Side chains at the interface of a minibinder and a YCII-related protein

A phenylalanine stood out on one helix of the target, a YCII-related domain-containing protein from Hymenobacter. Alanines, leucines and charged residues shared that helix, and a neighboring strand and loops completed the site.

Target sequence: MSLFAYLLQPAGGTLSCPEAAQAEAEILAAHFRHLQRLQVGHLLKLAGVGGQANFGMVLFEAESSAMAEAVMNADPLVSSGCMTAQCVPFQIVLQSMSTQLPNAA

The starting design, a helical minibinder of 63 residues: FSSSMAIAAVKAIQMSNDEDEIRYLSAILAVIIDESEVEEVLKSLSPSKAEIFLEVYREYRNN

Folding the sequences together gives this model.
């Protein structure tokens, strides 16, 4: 298993009608389920959003770069065309020592 | 709302019955909305979902 990251960026061509907001809501819900599947499988390391939702980041494990790219392309934000993404190998150089849980309840 | 992403996130929260999903979507909202938009979000959500959103929002705004 190796570590990979994909960055989500807007594809442009944002829809501005109320119907578009509903479709985007369904895609966001599906995107969460995609991340949840990675999390349940112990593959997800983090997922986050930066700036004014201008990009997202997904850090995860996969057996190969080809499999990592397949995971990225299965993300509903990518497959729907709402966002573009690029999958790259990733290496953690420095990380906080806390409980290894970046999100505390 | 000044952002289509904020509108979409609010709609996704309204449709969800999964607390983990609601917390994730609330984090997206917290990052992208202005402080002036917080009241509008609260008005759009049921009391229980608004409470979850506020909890998440305060965590991000407390630095």
């Amino acid at each position: 298993m190796s570590l990979f990251a994909y960055l989500l960026q807007p594809a442009g061509g944002t829809l501005s009608c109320p119907e578009a907001a509903q479709a985007e809501a369904e895609i966001l819900a599906a995107h969460f389920r995609h991340l949840q599947r990675l999390q349940v499988g112990h593959l997800l390391k983090l997922a986050g959003v930066g700036g004014q939702a201008n990009f997202g980041m997904v850090l995860f494990e996969a057996e190969s770069s080809a499999m990592a790219e397949a995971v990225m392309n299965a993300d509903p934000l990518v497959s729907s065309g709402c966002m573009t993404a690029q999958c790259v190998p990733f290496q953690i150089v420095l990380q906080s020592m806390s409980t290894q849980l970046p999100n505390a309840a | 709302f000044s952002s289509s992403m904020a509108i979409a996130a609010v709609k996704a929260i309204q449709m969800s019955n999964d607390e983990d999903e609601i917390r994730y979507l609330s984090a997206i909202l917290a990052v992208i909305i202005d402080e002036s938009e917080v009241e509008e979000v609260l008005k759009s959500l049921s009391p229980s979902k608004a409470e979850i959103f506020l909890e998440v929002y305060r965590e991000y705004r407390n630095n």

Every structure and outcome here was computed, and none was measured in a laboratory.

At the start, the binder's first helix lay against target Ala21, Glu24, Ala25, Leu28 and Ala53. Its second helix covered target His31, Phe32 and Leu35 and reached Val49 and Ala53. Each variant was made by editing the running best, so edited positions always belong to the binder.

With p.Met5Gly, p.Asp18Phe and p.Ile32Phe, predicted binding suffered. Binder Met5 had rested on target Leu28 and Ala53, Ile32 had shared Ala53, and Asp18 had grazed Phe32 and Gln36. The variant could not be placed reliably. Glycine removes a packing surface and tends to loosen helices, but either phenylalanine could also have contributed.

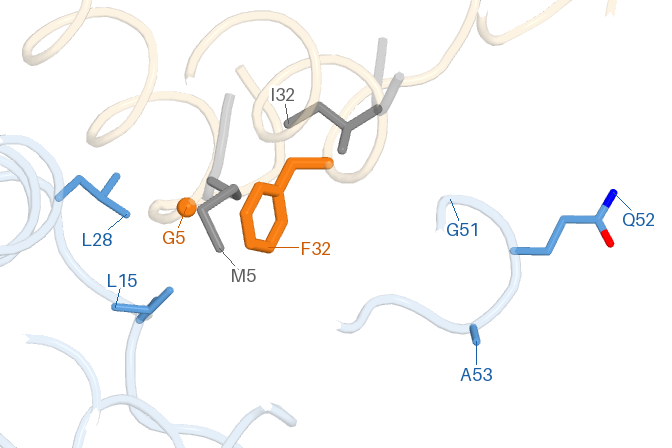
Edits p.Met5Gly and p.Ile32Phe near target Leu28 and Ala53, with old side chains gray, new ones orange and target residues blue. The close-ups each come from a single predicted structure, whose polar contacts are dashed; the text follows the consensus of the predictions, so the two can differ.

The predicted effect of p.Ala8Met and p.Asp20Val was greatly reduced engagement relative to the running best. Binder Ala8 had sat against target Glu24, while Asp20 had only brushed Phe32. No dependable arrangement emerged, perhaps because the long methionine fitted poorly between the helices.

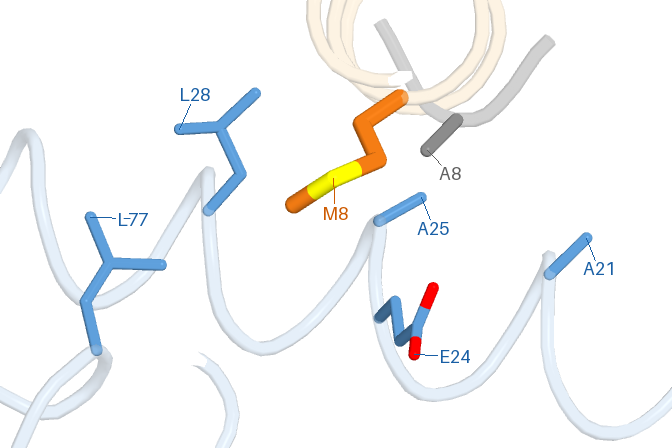
Edit p.Ala8Met beside target Glu24, Ala25 and Leu28.

Next came p.Ile32Ala and p.Leu54Arg, and modelled binding improved. Binder Ala32 only skimmed target Gln52 and Ala53, giving up the isoleucine's packing, but binder Val31 gained contact with target Gly50 and Gln52. A smaller neighbor may have let the valine settle closer. Position 54 had no lasting target contact before or after. Both edits were carried forward.

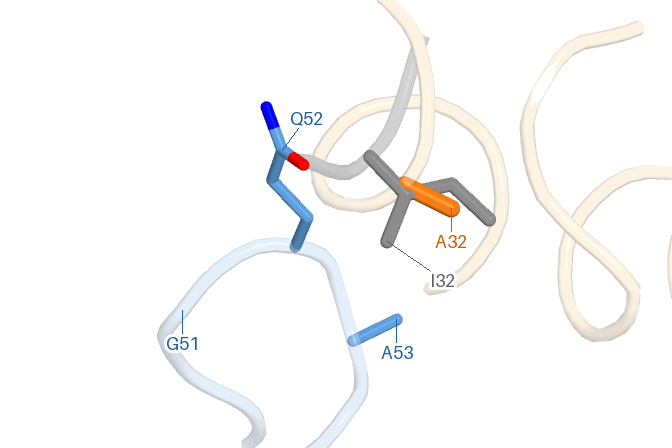
Edit p.Ile32Ala beside target Gly51, Gln52 and Ala53.

Introducing p.Ile7Val and p.Glu21Asp gave far looser predicted binding. Binder Ile7 had scarcely reached target Ala21, whereas binder Glu21 had lain against target Phe32 and formed a salt bridge with Arg33. Aspartate is one carbon shorter and may have been unable to do both, though there was no trustworthy complex to inspect.

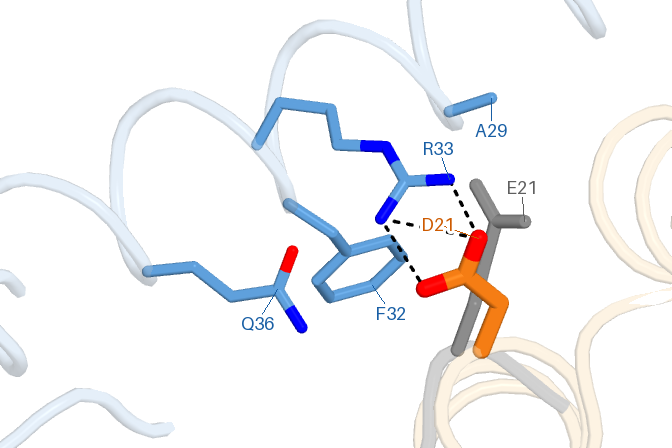
Edit p.Glu21Asp near target Phe32 and Arg33.

As for p.Met5Ala, p.Ile7Ala and p.Ala12Lys, computed binding suffered badly, and the binder's placement became uncertain. Binder Met5 had covered target Leu28 and Ala53, Ile7 had been marginal, and Ala12 had met target Ala25. Facing alanines let helices approach closely, so lysine may have crowded one spot while the trimming emptied another.

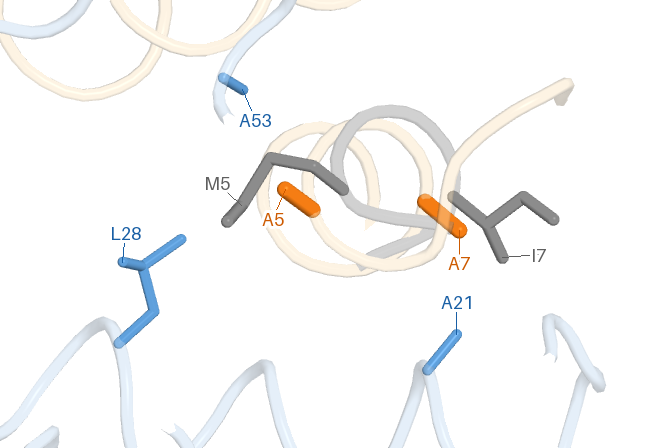
Edits p.Met5Ala and p.Ile7Ala near target Ala21, Leu28 and Ala53.

The modelled effect of p.Ser4Arg, p.Ala8Ile and p.Arg61Leu was improved engagement. Binder Arg4 formed a salt bridge with target Glu24, which serine had hardly reached. Binder Ile8 kept alanine's contact with Glu24 and extended to target Ala25 and Leu28, suggesting that a branched hydrocarbon suited this patch. Binder Met15 gained target Glu26, Met5 lost Leu28, and position 61 stayed off the interface. This variant became the running best.

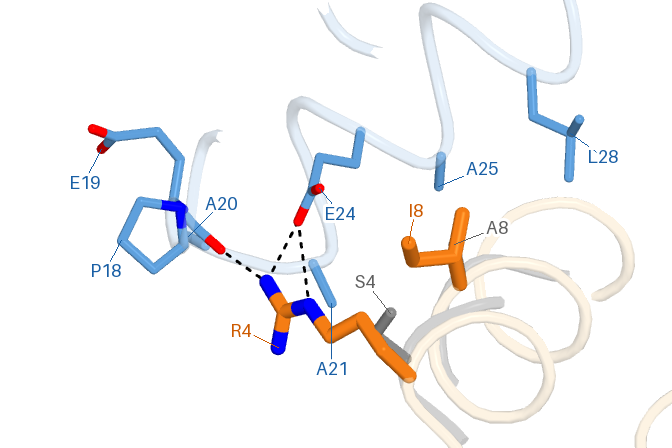
Edits p.Ala8Ile and p.Ser4Arg near target Glu24, Ala25 and Leu28.

The next edits were p.Ala12Phe and p.Val31Ala, and predicted binding worsened sharply, leaving no credible bound structure. Binder Ala12 had faced target Ala25, and Val31 had spanned target Val49, Gly50, Gln52 and Ala53. The ring may have been too large for the first site, or alanine too small for the second.

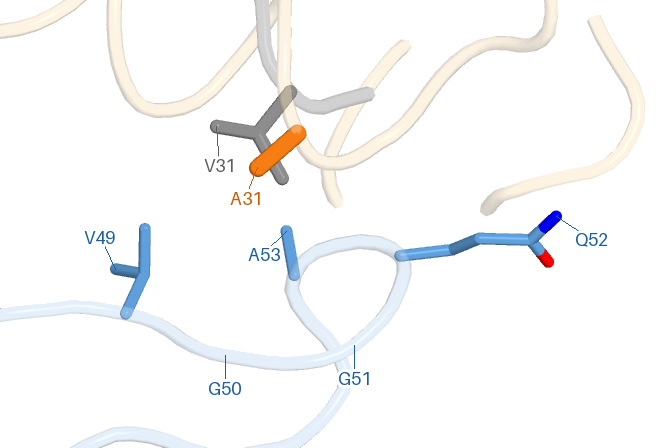
Edit p.Val31Ala beside target Val49 through Ala53.

Introducing p.Ala9Leu and p.Asp20Lys led to much looser modelled binding. Binder Leu9 pressed on target Leu28, which alanine had only grazed, while position 20 remained at the edge of target Phe32 and Gln36. Binder Glu21 gained target Ala29 and Ile28 gained Val49, but binder Met5 lost target Ala53 and Leu25 lost Leu28. The added leucine may have displaced more useful packing.

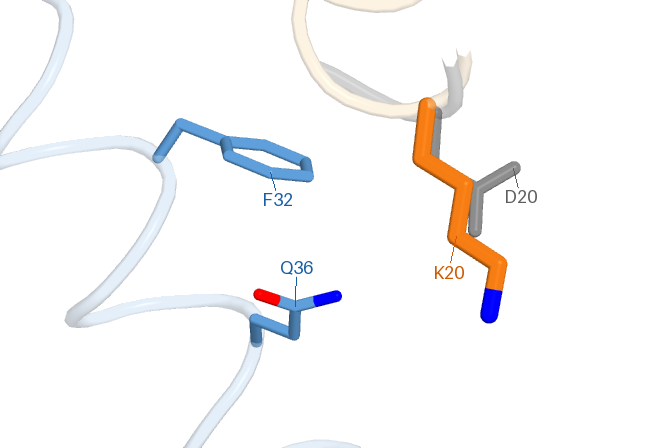
Edit p.Asp20Lys near target Phe32 and Gln36.

In the case of p.Tyr24Asp and p.Ile28Ser, expected binding suffered. Binder Tyr24 had hydrogen-bonded to target His31 and lain across His31, Phe32 and Leu35. Aspartate kept only Phe32 and added a hydrogen bond to Gln36. Binder Ser28 gave up isoleucine's hold on target Leu28, and binder Leu25 replaced Glu21 against target Phe32. Small polar groups probably covered this largely nonpolar surface less well.

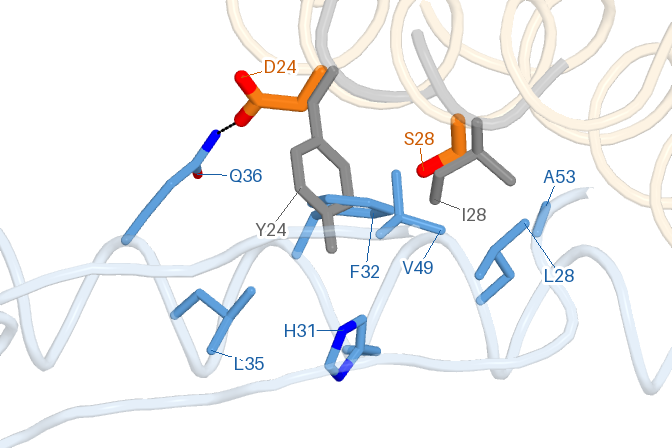
Edits p.Tyr24Asp and p.Ile28Ser near target Leu28, His31, Phe32 and Gln36.

With p.Lys11Ile and p.Val41Ala, predicted engagement improved relative to the running best. Binder Lys11 had loosely approached target Ala21, Gln22 and Ala25. Isoleucine nestled against both alanines, plausibly a better match for their methyl groups, and binder Ile8 also gained Ala21. Position 41 made no persistent target contact in either form. Both edits were kept.

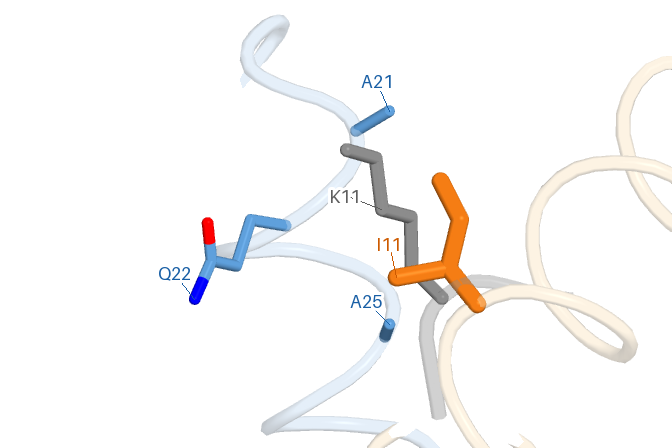
Edit p.Lys11Ile beside target Ala21, Gln22 and Ala25.

Then came p.Met15Phe and p.Leu25Arg, and computed binding worsened greatly. Binder Met15 had lain along target Ala25 and Glu26, and binder Leu25 against target Leu28. A rigid ring replacing a flexible chain, or a charge entering a leucine contact, could explain why no convincing complex was found.

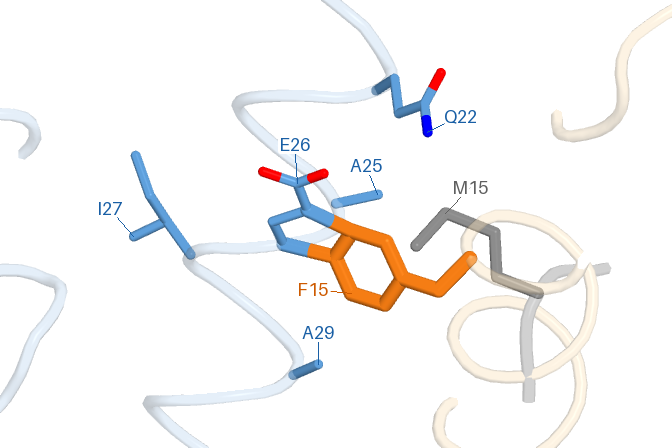
Edit p.Met15Phe near target Ala25, Glu26 and Ala29.

When p.Arg23Ile, p.Tyr24Asp and p.Ala32His were introduced, predicted binding became far looser and its geometry unclear. Binder Arg23 had made no regular target contact. The likelier causes were losing the tyrosine from target His31, Phe32 and Leu35, and restoring bulk beside target Gln52 and Ala53.

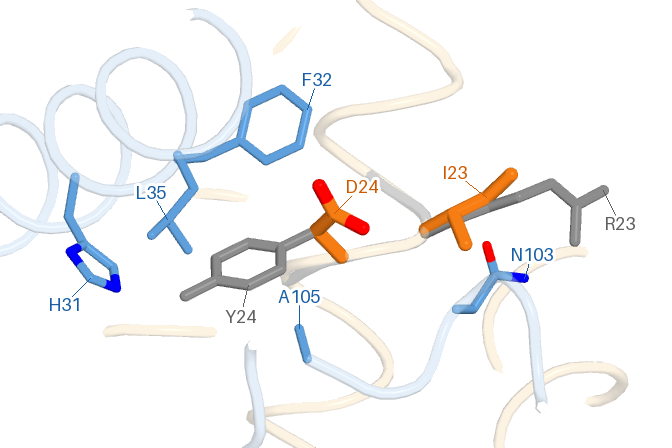
Edits p.Tyr24Asp and p.Arg23Ile, overlaid on the earlier design's pose, near target His31, Phe32 and Leu35.

With p.Arg4Ser, p.Ile8Lys and p.Ser44Ala, modelled binding suffered heavily. Binder Arg4 had bridged to target Glu24 and hydrogen-bonded to the Glu19 backbone, whereas serine merely brushed target Leu15 and Ser16. Binder Lys8 made its own salt bridge to Glu24 but lost isoleucine's packing on target Ala21, Ala25 and Leu28, apparently a poor exchange. Position 44 remained outside the interface.

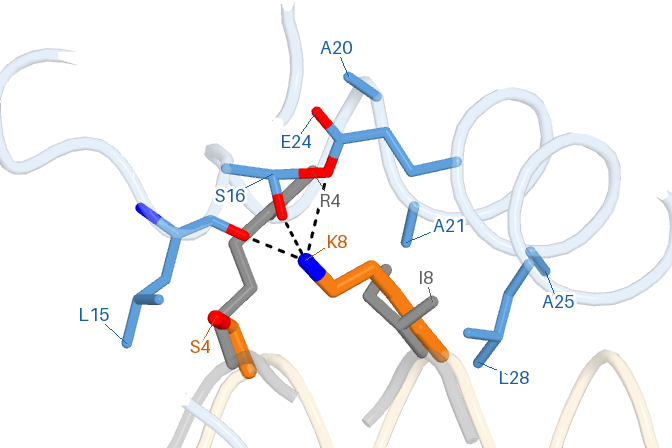
Edits p.Ile8Lys and p.Arg4Ser near target Leu15, Ser16 and Glu24.

The computed effect of p.Ala12Ser, p.Asp18Gly and p.Ala27Glu was sharply reduced engagement, with no reliable placement. Binder Ala12 had rested on target Ala25, while Asp18 and Ala27 had lightly touched target Phe32 and Val49, respectively. Polar groups facing nonpolar ones may have been costly, but these contacts did not settle the cause.

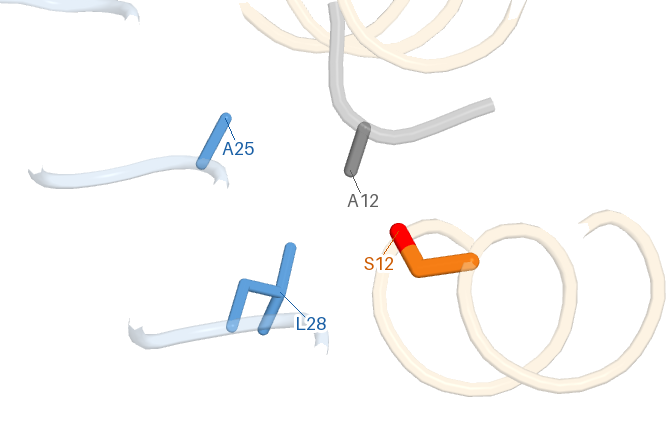
Edit p.Ala12Ser, overlaid on the earlier design's pose, near target Ala25 and Leu28.

Next were p.Arg4Trp and p.Ile8Arg, and predicted binding worsened greatly. Binder Trp4 lost arginine's links to target Glu19 and Glu24 and found no stable substitute. Binder Arg8 paired with Glu24 but abandoned the nonpolar patch. Target Leu28 regained binder Met5 and lost binder Ile28. Again, a relocated salt bridge seemed insufficient to repay the losses.

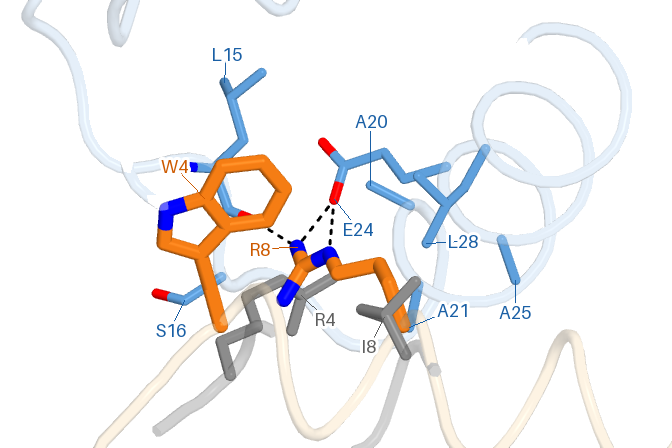
Edits p.Ile8Arg and p.Arg4Trp near target Ala21, Glu24 and Leu28.

Introducing p.Ile11Arg and p.Asn63Pro gave looser expected binding. Binder Arg11 kept target Ala25 and hydrogen-bonded to Gln22, but both it and binder Ile8 lost target Ala21. Binder Arg4 also lost its bond to the target Glu19 backbone, and Val31 lost Gln52. Position 63 had no consistent target contact. The new hydrogen bond apparently did not offset the poorer fit.

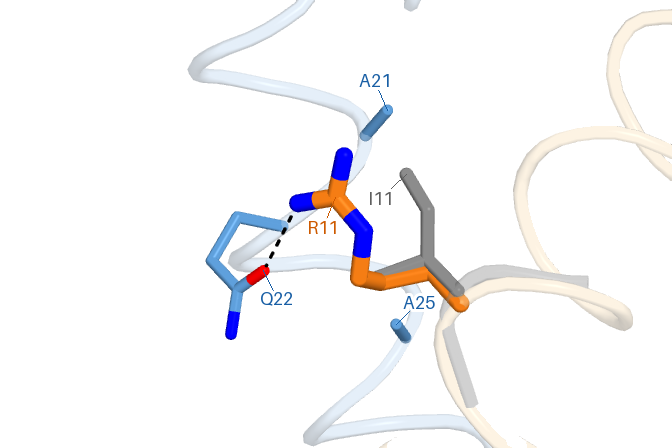
Edit p.Ile11Arg beside target Ala21, Gln22 and Ala25.

As for p.Met5Phe and p.Tyr24Leu, predicted binding suffered severely, and the complex was left ill defined. Binder Met5 had leaned on target Ala53, where a ring may have fitted poorly. Leucine, although hydrophobic, could offer neither tyrosine's hydrogen bond to target His31 nor its aromatic surface to Phe32 and Leu35.

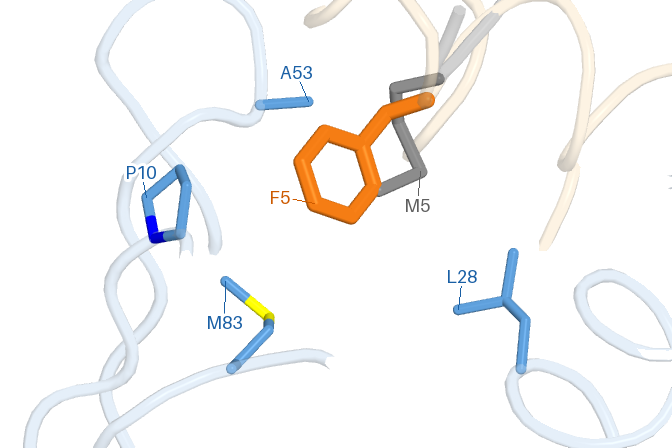
Edit p.Met5Phe near target Leu28 and Ala53.

The overall best combined p.Ser4Arg, p.Ala8Ile, p.Lys11Ile, p.Ile32Ala, p.Val41Ala, p.Leu54Arg and p.Arg61Leu. It was predicted to bind far better than the start, with a confidently modelled interface.

Final sequence: FSSRMAIIAVIAIQMSNDEDEIRYLSAILAVAIDESEVEEALKSLSPSKAEIFREVYREYLNN

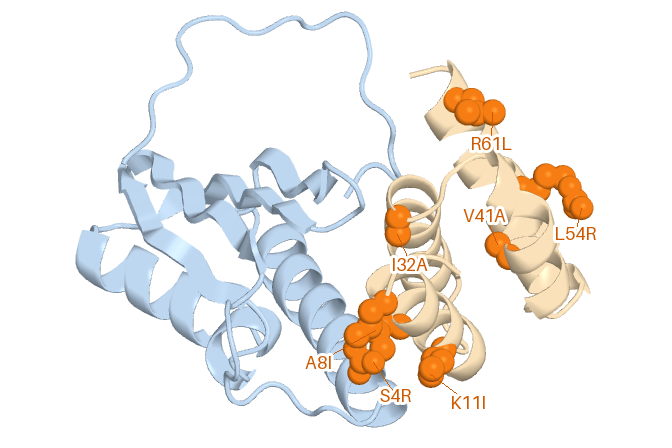
The whole final complex, with the target pale blue, the binder pale orange and side chains that differ from the start as orange spheres.

Because edits always came in groups, the preferences of single positions remained inferences. On the binder's first helix, the predictions favored arginine at 4 to reach target Glu19 and Glu24, and branched nonpolar side chains at 8 and 11 to cover target Ala21 and Ala25. They also favored keeping a small alanine at 12 and flexible methionines at 5 and 15.

On the second helix, they favored glutamate at 21 for target Phe32 and Arg33, tyrosine at 24 for target His31, Phe32 and Leu35, and aliphatic side chains at 25 and 28 for target Leu28. Valine at 31, with a small neighbor at 32, suited the target stretch from Val49 to Ala53. The predictions disfavored variants that put charge at binder positions 8, 11 or 25, added bulk at 9, 12 or 32, or traded broad nonpolar packing for an isolated polar bond.